# Mutating an antibody Fv against ferrous iron transport protein A

The target is ferrous iron transport protein A from Oscillospiraceae: MSLISLNTLAVGEKAYVSKLGFGAKDRRRMQDIGLIDGTRVECLGKAISGDPAAYLIRGAVIALRSEDAAKIAVSKI

The starting Fv, numbered sequentially along each chain, is: VH: EVQLQQSGTVLARPGTSVKMSCKASGYTFTNYFAHWVKQRPGQGLEWIGSIFLSLGNTNYKQKFKGKAKLTAVTSASTAYMEVNSLTNEDSAVYYCTRDYNFIPLAYWGQGTLVTVSA VL: DIQMTQTTSSLSASLGDRVTIGCRASQDSIFGVNWYQQKPDGAVRLLIYYSDELASGVPSRFSGSGSGTHFSLTISNLEQEDIGTYFCHQSGLGTETFGSGTKLEIK

Folding the sequences together gives this model.
């Protein structure tokens, strides 16, 4: 199973965070919300339009736009 | 301090297989990829494939599918690569390298020299 | 398939010079471009990750820049220990791609 973009993770699927494709400021922001080494994420749902999507990240529900989620590489469980 | 220690030089005959190892010392980091990289004499670095240590998921460059097999023993912090059906084209130095803290290919082993000759 | 092109295969420069090594990606580098140094004895180390982040323990005379498909590594105040081959690299989804390398000689 290869790496996928987080925005392609289906509702109910789980993965480990592997890469962040942001510049230093935005990368720090993503790490501050819990996207750190070994973090498990789950896609909980997607808005009717398909964007944004809700993710369970370290016990918090975080909404991410597809354009941001596309810059997060994950290893699906 | 993380160090990657690779197994020693291999002298092999065509048609045989070789299995080499890469052991991390220090901390064990299972939620990262370990990678293997080939370098033929006088040539550049060529990525072979990767393995996600905790899940065992593998990725291969297309030309190495079926040629290289990546495995890992997570409890021993050791990644393995087996290269089969050896030919002279497989004579190379093989590096292991690991991602760390979202930094790609952050740590490198010393390389394993494989020489294939009749 | 992503291709990484280093237009200069070898480069000769004097001590104290400022040198710049270029790298072009065939596709946008979502995860940035990384730079590695291979010493003459074969040892490889990371210099720059995510296009412009300096790796721990790497001298500040090394810097990276670029975005999209054009990237560069700059070495200011060239020192003897900088002899080696420099590779750019792009992380993808499930693949890793190196450039062909730029050999740096001092003369």
């Amino acid at each position: 199973m290869s790496l996928i973009s987080l925005n392609t993770l289906a509702v109910g699927e789980k993965a480990y965070v592997s890469k962040l494709g942001f510049g230093a400021k935005d990368r720090r922001r993503m790490q501050d919300i819990g996207l750190i080494d070994g973090t498990r994420v789950e896609c909980l749902g997607k808005a009717i339009s398909g964007d944004p999507a809700a993710y369970l990240i370290r016990g918090a529900v975080i909404a991410l736009r597809s354009e941001d989620a596309a810059k997060i590489a994950v290893s699906k469980i | 301090e993380v160090q990657l220690q690779q197994s020693g030089t291999v002298l092999a005959r065509p048609g045989t297989s070789v299995k080499m190892s890469c052991k991390a010392s220090g901390y064990t980091f299972t939620n990262y990829f370990a990678h293997w990289v080939k370098q033929r004499p006088g040539q550049g670095l060529e990525w072979i494939g990767s393995i996600f240590l905790s899940l065992g998921n593998t990725n291969y460059k297309q030309k190495f599918k079926g040629k290289a097999k990546l495995t890992a023993v997570t409890s021993a912090s050791t990644a393995y690569m087996e290269v089969n059906s050896l030919t002279n084209e497989d004579s190379a130095v093989y590096y292991c390298t690991r991602d760390y803290n979202f930094i790609p290919l952050a740590y490198w082993g010393q390389g394993t020299l494989v020489t294939v000759s009749a | 398939d992503i291709q990484m092109t280093q237009t200069t295969s070898s480069l000769s420069a004097s001590l104290g010079d400022r040198v710049t090594i270029g790298c072009r990606a065939s596709q946008d580098s979502i995860f940035g471009v990384n730079w590695y140094q291979q010493k003459p004895d074969g040892a490889v180390r990371l210099l720059i990750y995510y296009s412009d982040e300096l790796a721990s323990g790497v001298p500040s005379r090394f810097s990276g820049s670029g975005s999209g498909t054009h990237f560069s590594l700059t070495i200011s105040n060239l020192e003897q220990e900088d002899i080696g081959t420099y590779f750019c690299h792009q992380s993808g989804l499930g693949t890793e791609t190196f450039g062909s390398g730029t050999k740096l000689e001092i003369k």

All structures and binding effects described here are computed, and only experiments could confirm them.

## VL Y50D

VL Y50, in CDR-L2, hydrogen-bonds to the backbone of target L20 and rests against target R27. With aspartate in its place, the modelled interaction gets weaker, and the starting design remains the baseline. The mutant cannot be placed reliably on the target, so its contacts are unknown. A short, charged side chain probably cannot cover the surface that the ring does.

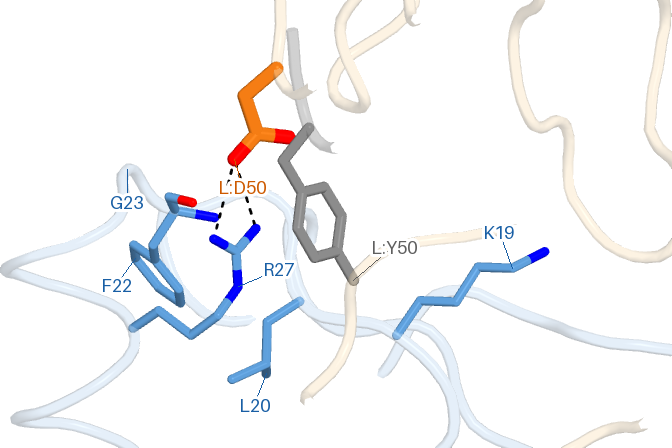
VL Y50D beside target L20 and R27, with the old side chain gray, the new one orange and the target's residues blue. These views use one predicted model apiece and draw its polar contacts as dashes; a bond that most other predictions lack is treated as absent in the text.

## VH F33E and VL I30T

These mutations replace hydrophobic residues that touch target L3 (VH F33) and target K71 (VL I30). The mutant outperforms the baseline in silico by a wide margin, and both mutations are carried forward. Each new residue keeps its predecessor's partner. Elsewhere, VH N57 gains a hydrogen bond to target S75, while VH Y32 loses its bond to target D37. Polar side chains may suit these sites better, but neither mutation can be credited alone.

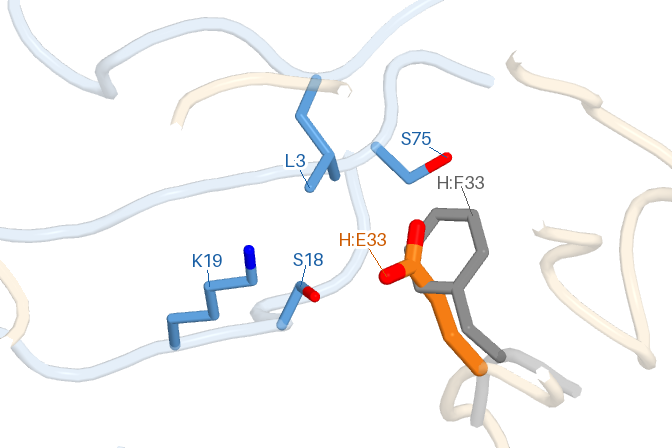
VH F33E with target L3, S18, K19 and S75.

## VH F29S, N31F and S54A

VH F29 has no lasting contact with the target, VH N31 lies against target Y16, and VH S54 only grazes that tyrosine. Mutating all three makes the modelled interaction stronger, and this mutant becomes the baseline. VH S29 hydrogen-bonds to target D37, VH F31 covers target Y16 and G38, and VH A54 stays clear. The added bond and the broader packing are both plausible contributors.

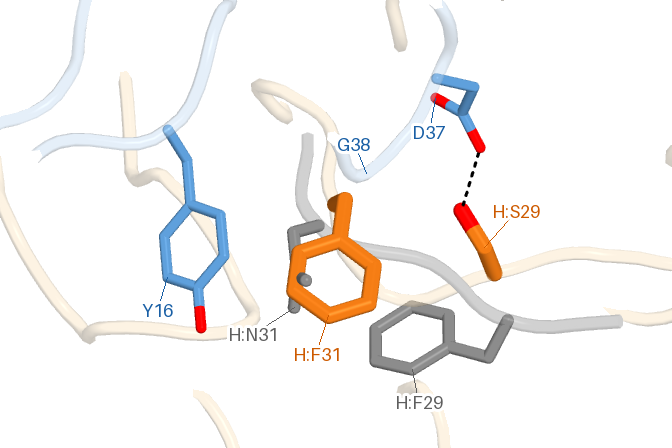
VH N31F and F29S near target Y16, D37 and G38.

## VH S29F and E33R

VH S29, bonded to target D37, reverts to phenylalanine, while VH E33, beside target L3, reverses its charge. This pair underperforms in silico and is dropped. The phenylalanine lies against target D37 and G38. The arginine keeps the target L3 contact and bonds to target S75, which loses its bond to VH N57. Giving up the serine's bond, or bringing positive charge near target K19, may explain the decline.

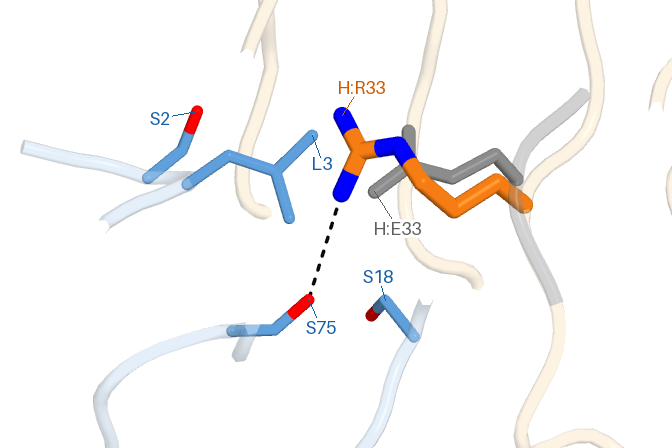
VH E33R among target S2, L3, S18 and S75.

## VL G94V

VL G94, in CDR-L3, makes only glancing contact with target L3. Valine strengthens the modelled interaction and joins the baseline. It merely brushes target S2, and VH N57 loses contact with target M1, so the contacts do not explain the gain. One possibility is that a branched residue steadies a loop that glycine leaves flexible.

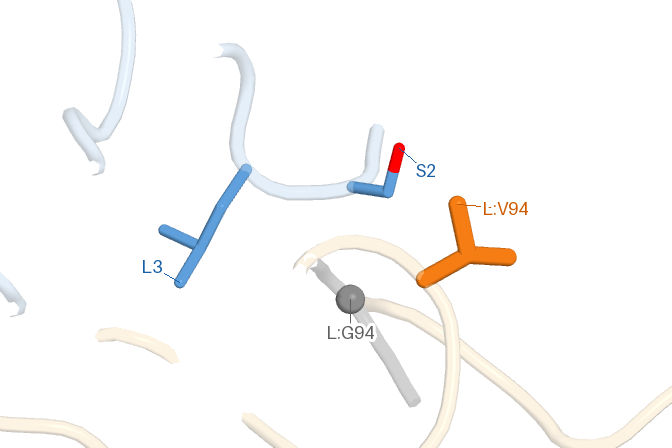
VL G94V next to target S2 and L3.

## VH F31Y, VH F52A and VL L93M

VH F31 covers target Y16 and G38, VH F52 meets target Y16 and S75, and VL L93 nestles against target L3, I4 and A73. The modelled interaction gets much weaker with these mutations, so the baseline stands. VL M93 adds a backbone hydrogen bond with target L3, but neither VH Y31 nor VH A52 holds target Y16. Losing the aromatic packing around that tyrosine is a likely cost.

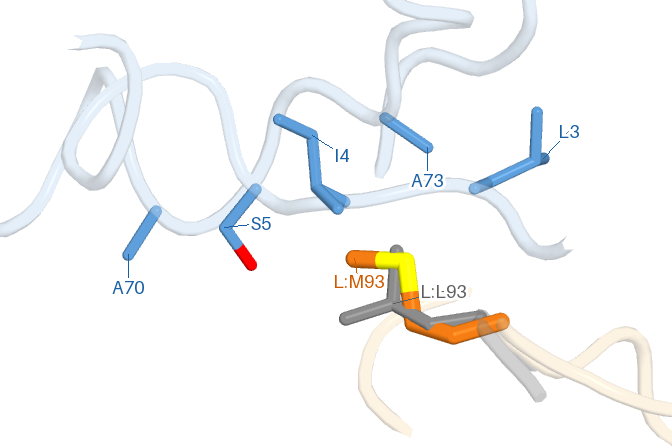
VL L93M with target L3, I4, S5 and A73.

## VH F102L, VL F31Y and VL E96G

VH F102, in CDR-H3, touches target V17 through L20, Q31 and L35 through D37. VL F31 spans target K19, G21 and K71 through A73, while VL E96 forms a salt bridge with target K19. The mutant underperforms in silico and is set aside. Leucine covers less surface, tyrosine keeps only target K71 while bonding to the target A70 backbone, and glycine makes no lasting contact. VH E33 now pairs with target K19, apparently without offsetting the lost packing.

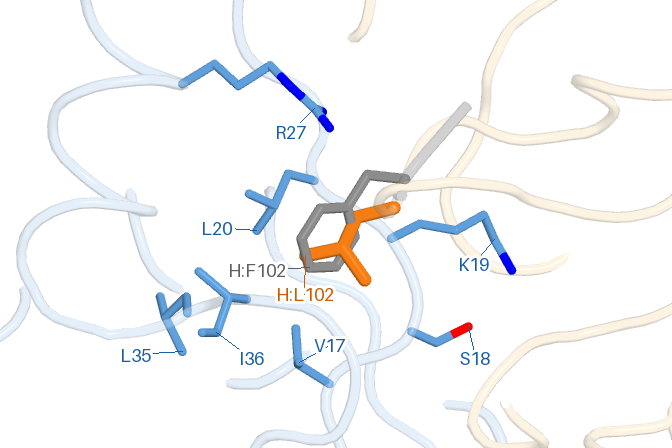
VH F102L amid target V17, S18, K19, L20 and I36.

## VL L93P and E96D

Proline replaces the leucine that contacts target L3, I4 and A73, and aspartate shortens the acidic partner of target K19. The result is a much weaker modelled interaction, and neither mutation is kept. VL D96 preserves the salt bridge, whereas VL P93 only skims target L3, S5 and A73. Lost hydrophobic contact or a constrained loop backbone seems the likelier cause, although the two mutations are not separated.

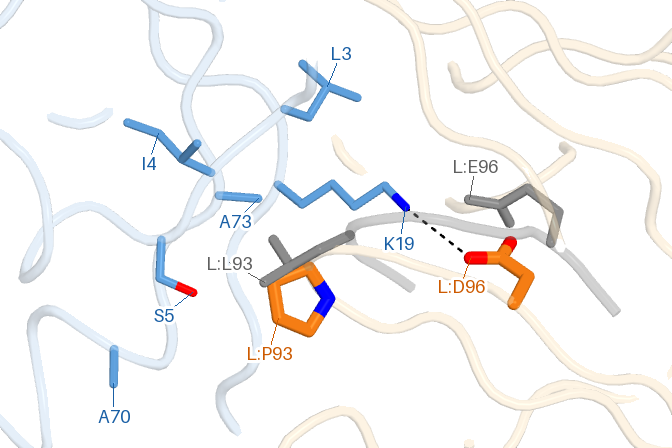
VL L93P and E96D with target L3, I4, K19 and A73.

## VH S29R, VL F31M and VL S91G

In the baseline, VH S29 bonds to target D37, VL S91 bonds to target K19, and VL F31 reaches from target K19 and G21 to K71 through A73. This combination underperforms markedly in silico and is discarded. Arginine forms a salt bridge with target D37, but methionine retains only target G21 and glycine loses target K19. The VL losses probably outweigh the new charge pair.

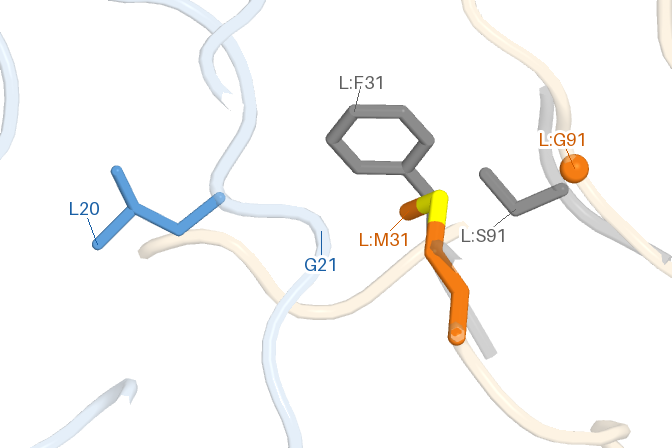
VL F31M and S91G near target L20 and G21, with the old binder superimposed on the new pose.

## VL L93Y

Here the only change is to the leucine against target L3, I4 and A73. The modelled interaction becomes far weaker, so leucine stays. Tyrosine touches target I4, S5 and A73 and bonds to the target A70 backbone, but gives up target L3. VH T58 also loses its backbone bond with target M1. The site seems to prefer leucine's shape to a longer ring, even one that adds a hydrogen bond.

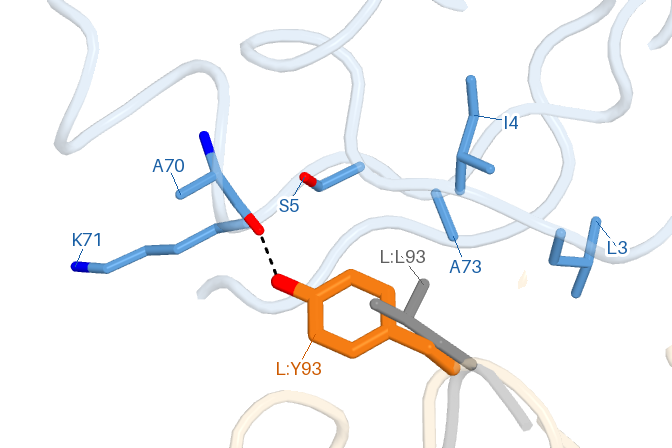
VL L93Y among target L3, I4, S5, A70 and A73.

## VH S29N, F31Q and L105F

VH S29 bonds to target D37, VH F31 covers target Y16 and G38, and VH L105 has no persistent target contact. In silico the mutant is about level with the baseline, which is retained. Asparagine and glutamine keep the same partners, and VH F105 stays off the target, suggesting that these positions are tolerant. VL Y50 and S91 lose their hydrogen bonds, so those bonds may not be essential in themselves.

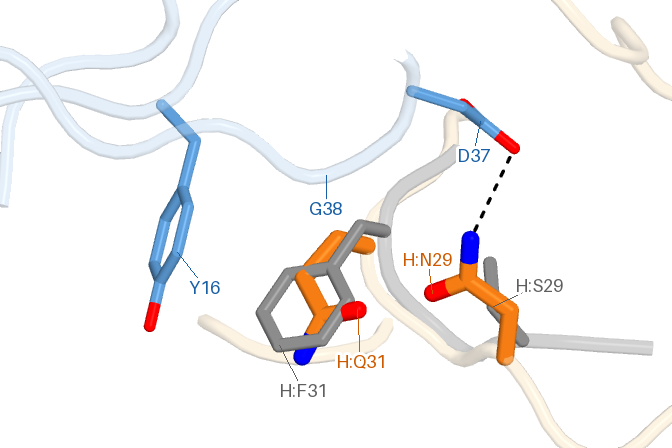
VH F31Q and S29N beside target Y16, D37 and G38.

## VH F102N, VL F31S and VL Y50R

Three aromatic residues become polar: VH F102, on target V17 through L20 and L35 through D37; VL F31, between target K19 and A73; and VL Y50, on target L20 through F22. The mutant underperforms heavily in silico and is not adopted. No dependable binding geometry emerges. Removing so much ring surface together plausibly dismantles the core of the interface.

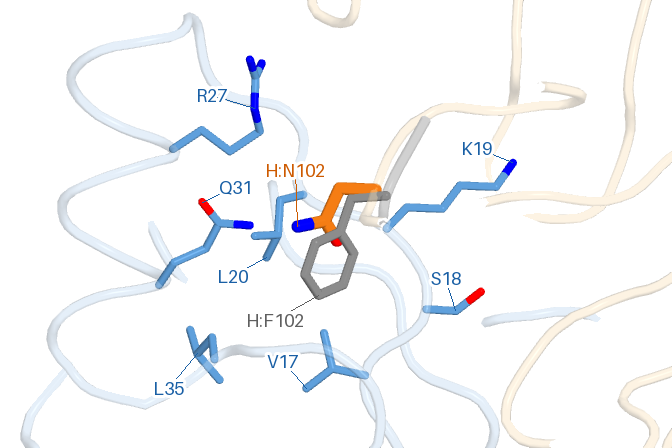
VH F102N near target V17, L20, Q31 and L35, with the mutant superimposed on the earlier design's pose.

## VH F31W and VL Y50A

The ring on target Y16 and G38 is enlarged, and the tyrosine that bonds to target L20 and touches target G21 and F22 is trimmed. Together these mutations weaken the modelled interaction, leaving the baseline unchanged. Tryptophan adds contact with target D37, but alanine scarcely reaches target F22 and G23, and VH F52 loses target Y16 and S75. Either loss of packing could be responsible.

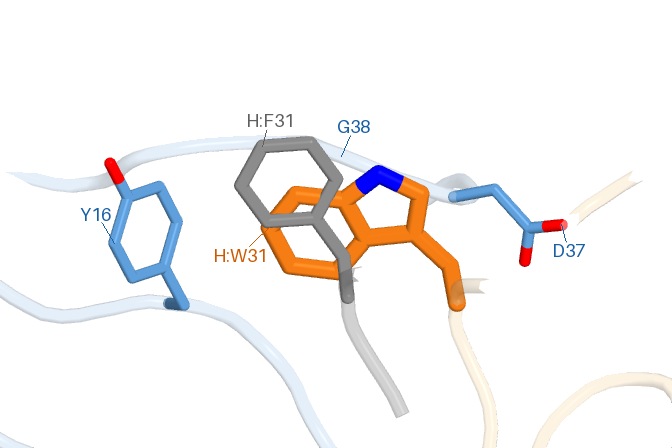
VH F31W with target Y16, D37 and G38.

## VH S29N, VH L55M and VL F31L

VH S29 bonds to target D37, VH L55 touches target Y16, S75 and I77, and VL F31 spans target K19, G21 and K71 through A73. A much weaker modelled interaction follows, and the mutations are dropped. Asparagine only grazes target D37, methionine loses target I77, and leucine keeps just target G21. The last is the broadest loss, suggesting that hydrophobicity alone cannot replace the VL F31 ring.

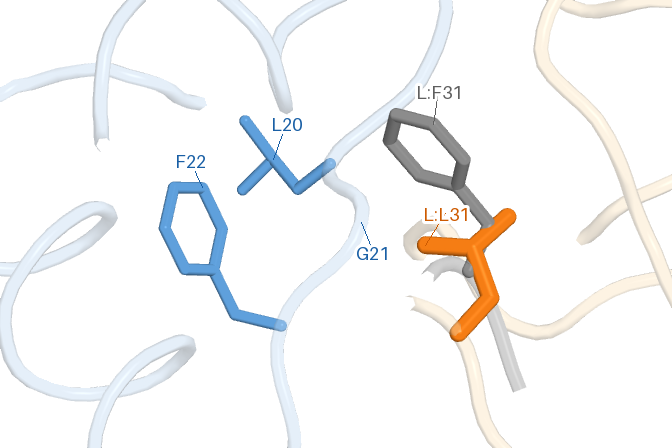
VL F31L near target L20, G21 and F22, with the old binder overlaid on the new pose.

## VH F31Y, VL T30S and VL G92S

VH F31 rests on target Y16 and G38, VL T30 meets target K71, and the VL G92 backbone bonds to target K19. The mutant falls far short of the baseline in silico and is not kept. Tyrosine preserves its partners, but VL S30 leaves target K71, and both VL S91 and S92 lack hydrogen bonds to target K19. Disturbance around these lysines may be the cause.

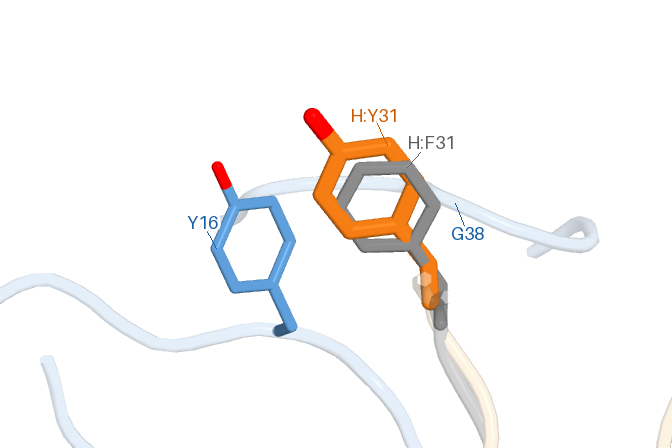
VH F31Y beside target Y16 and G38.

## VH E33Q, VL F31W and VL S91L

VH E33 touches target L3, VL F31 lies between target K19 and A73, and VL S91 bonds to target K19. With all three mutated, the modelled interaction is far weaker and the baseline holds. Glutamine keeps its contact and tryptophan adds target L20, but leucine makes no lasting contact. VL T30 and L93 lose target K71 and L3, respectively. Extra bulk may displace these neighbours, and the lost negative charge could also matter.

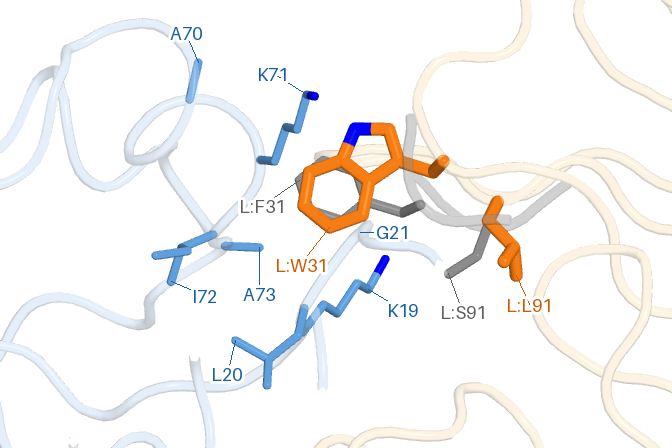
VL F31W and S91L among target K19, L20, G21, K71 and A73.

## VH E33Q and VL F31L

The glutamate beside target L3 becomes neutral, and leucine replaces the ring linking target K19 and G21 with K71 through A73. This mutant substantially underperforms in silico and is set aside. Glutamine only brushes target L3, S18 and S75, while leucine again holds just target G21. The repeated pattern points toward the missing ring, though the glutamine may share the blame.

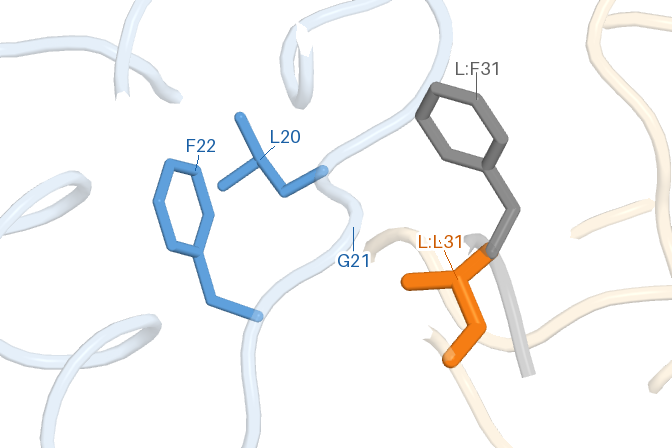
VL F31L with target L20, G21 and F22, the old binder being aligned to the new pose.

## VH N101D, VL Y50L and VL S91Q

VH N101 grazes target Q31, VL Y50 engages target L20 through F22, and VL S91 bonds to target K19. The modelled interaction weakens sharply, and none of these mutations is retained. VH D101 bonds through its backbone to target R27, but leucine touches only target G21, and glutamine meets target K19 without a hydrogen bond. Reduced coverage around target F22 is one plausible cost among several.

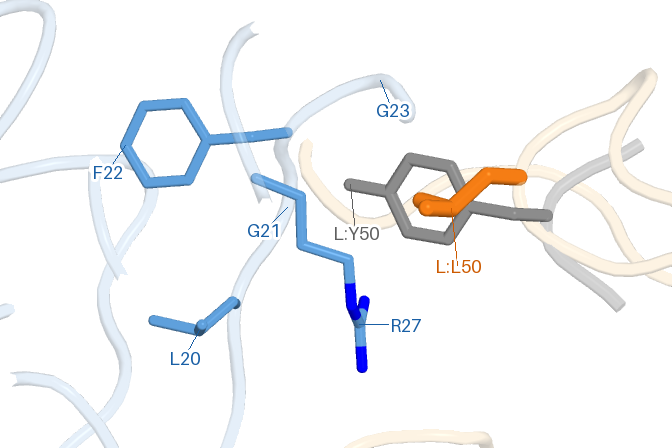
VL Y50L beside target L20, G21, F22 and R27.

## The resulting design and the target's preferences

The best design carries VH F29S, N31F, F33E and S54A with VL I30T and G94V, and far outperforms the starting Fv in silico. Its sequence is: VH: EVQLQQSGTVLARPGTSVKMSCKASGYTSTFYEAHWVKQRPGQGLEWIGSIFLALGNTNYKQKFKGKAKLTAVTSASTAYMEVNSLTNEDSAVYYCTRDYNFIPLAYWGQGTLVTVSA VL: DIQMTQTTSSLSASLGDRVTIGCRASQDSTFGVNWYQQKPDGAVRLLIYYSDELASGVPSRFSGSGSGTHFSLTISNLEQEDIGTYFCHQSGLVTETFGSGTKLEIK

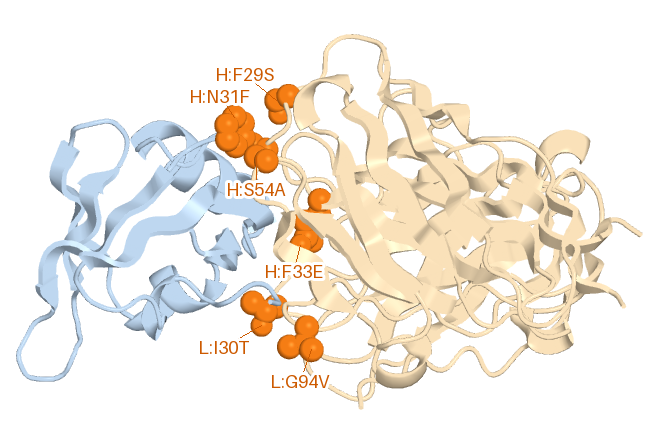
The whole final complex, with the target pale blue, the binder pale orange and the side chains that differ from the start as orange spheres.

The predictions favor an aromatic core around target V17 through F22, formed by VH F102, VL F31 and VL Y50. Every mutant that alters one of these rings underperforms, though most carry other mutations too. Beside them, the models prefer leucine at VL 93 against target L3, I4 and A73, and hydrophobic packing from VH F52 and L55 on target Y16.

Among polar contacts, the favored arrangement surrounds target K19 with acidic VL E96, small VL S91 and the VL G92 backbone, with acidic VH E33 nearby. A small hydrogen-bond donor at VH 29 appears to suit target D37, while VH 31 seems to accept phenylalanine or glutamine. Threonine at VL 30 maintains contact with target K71, and valine is preferred to glycine at VL 94 despite little direct contact.

The predictions argue against trimming the core rings, enlarging VL 91 or 92, and trading well-fitted packing for an extra hydrogen bond or salt bridge.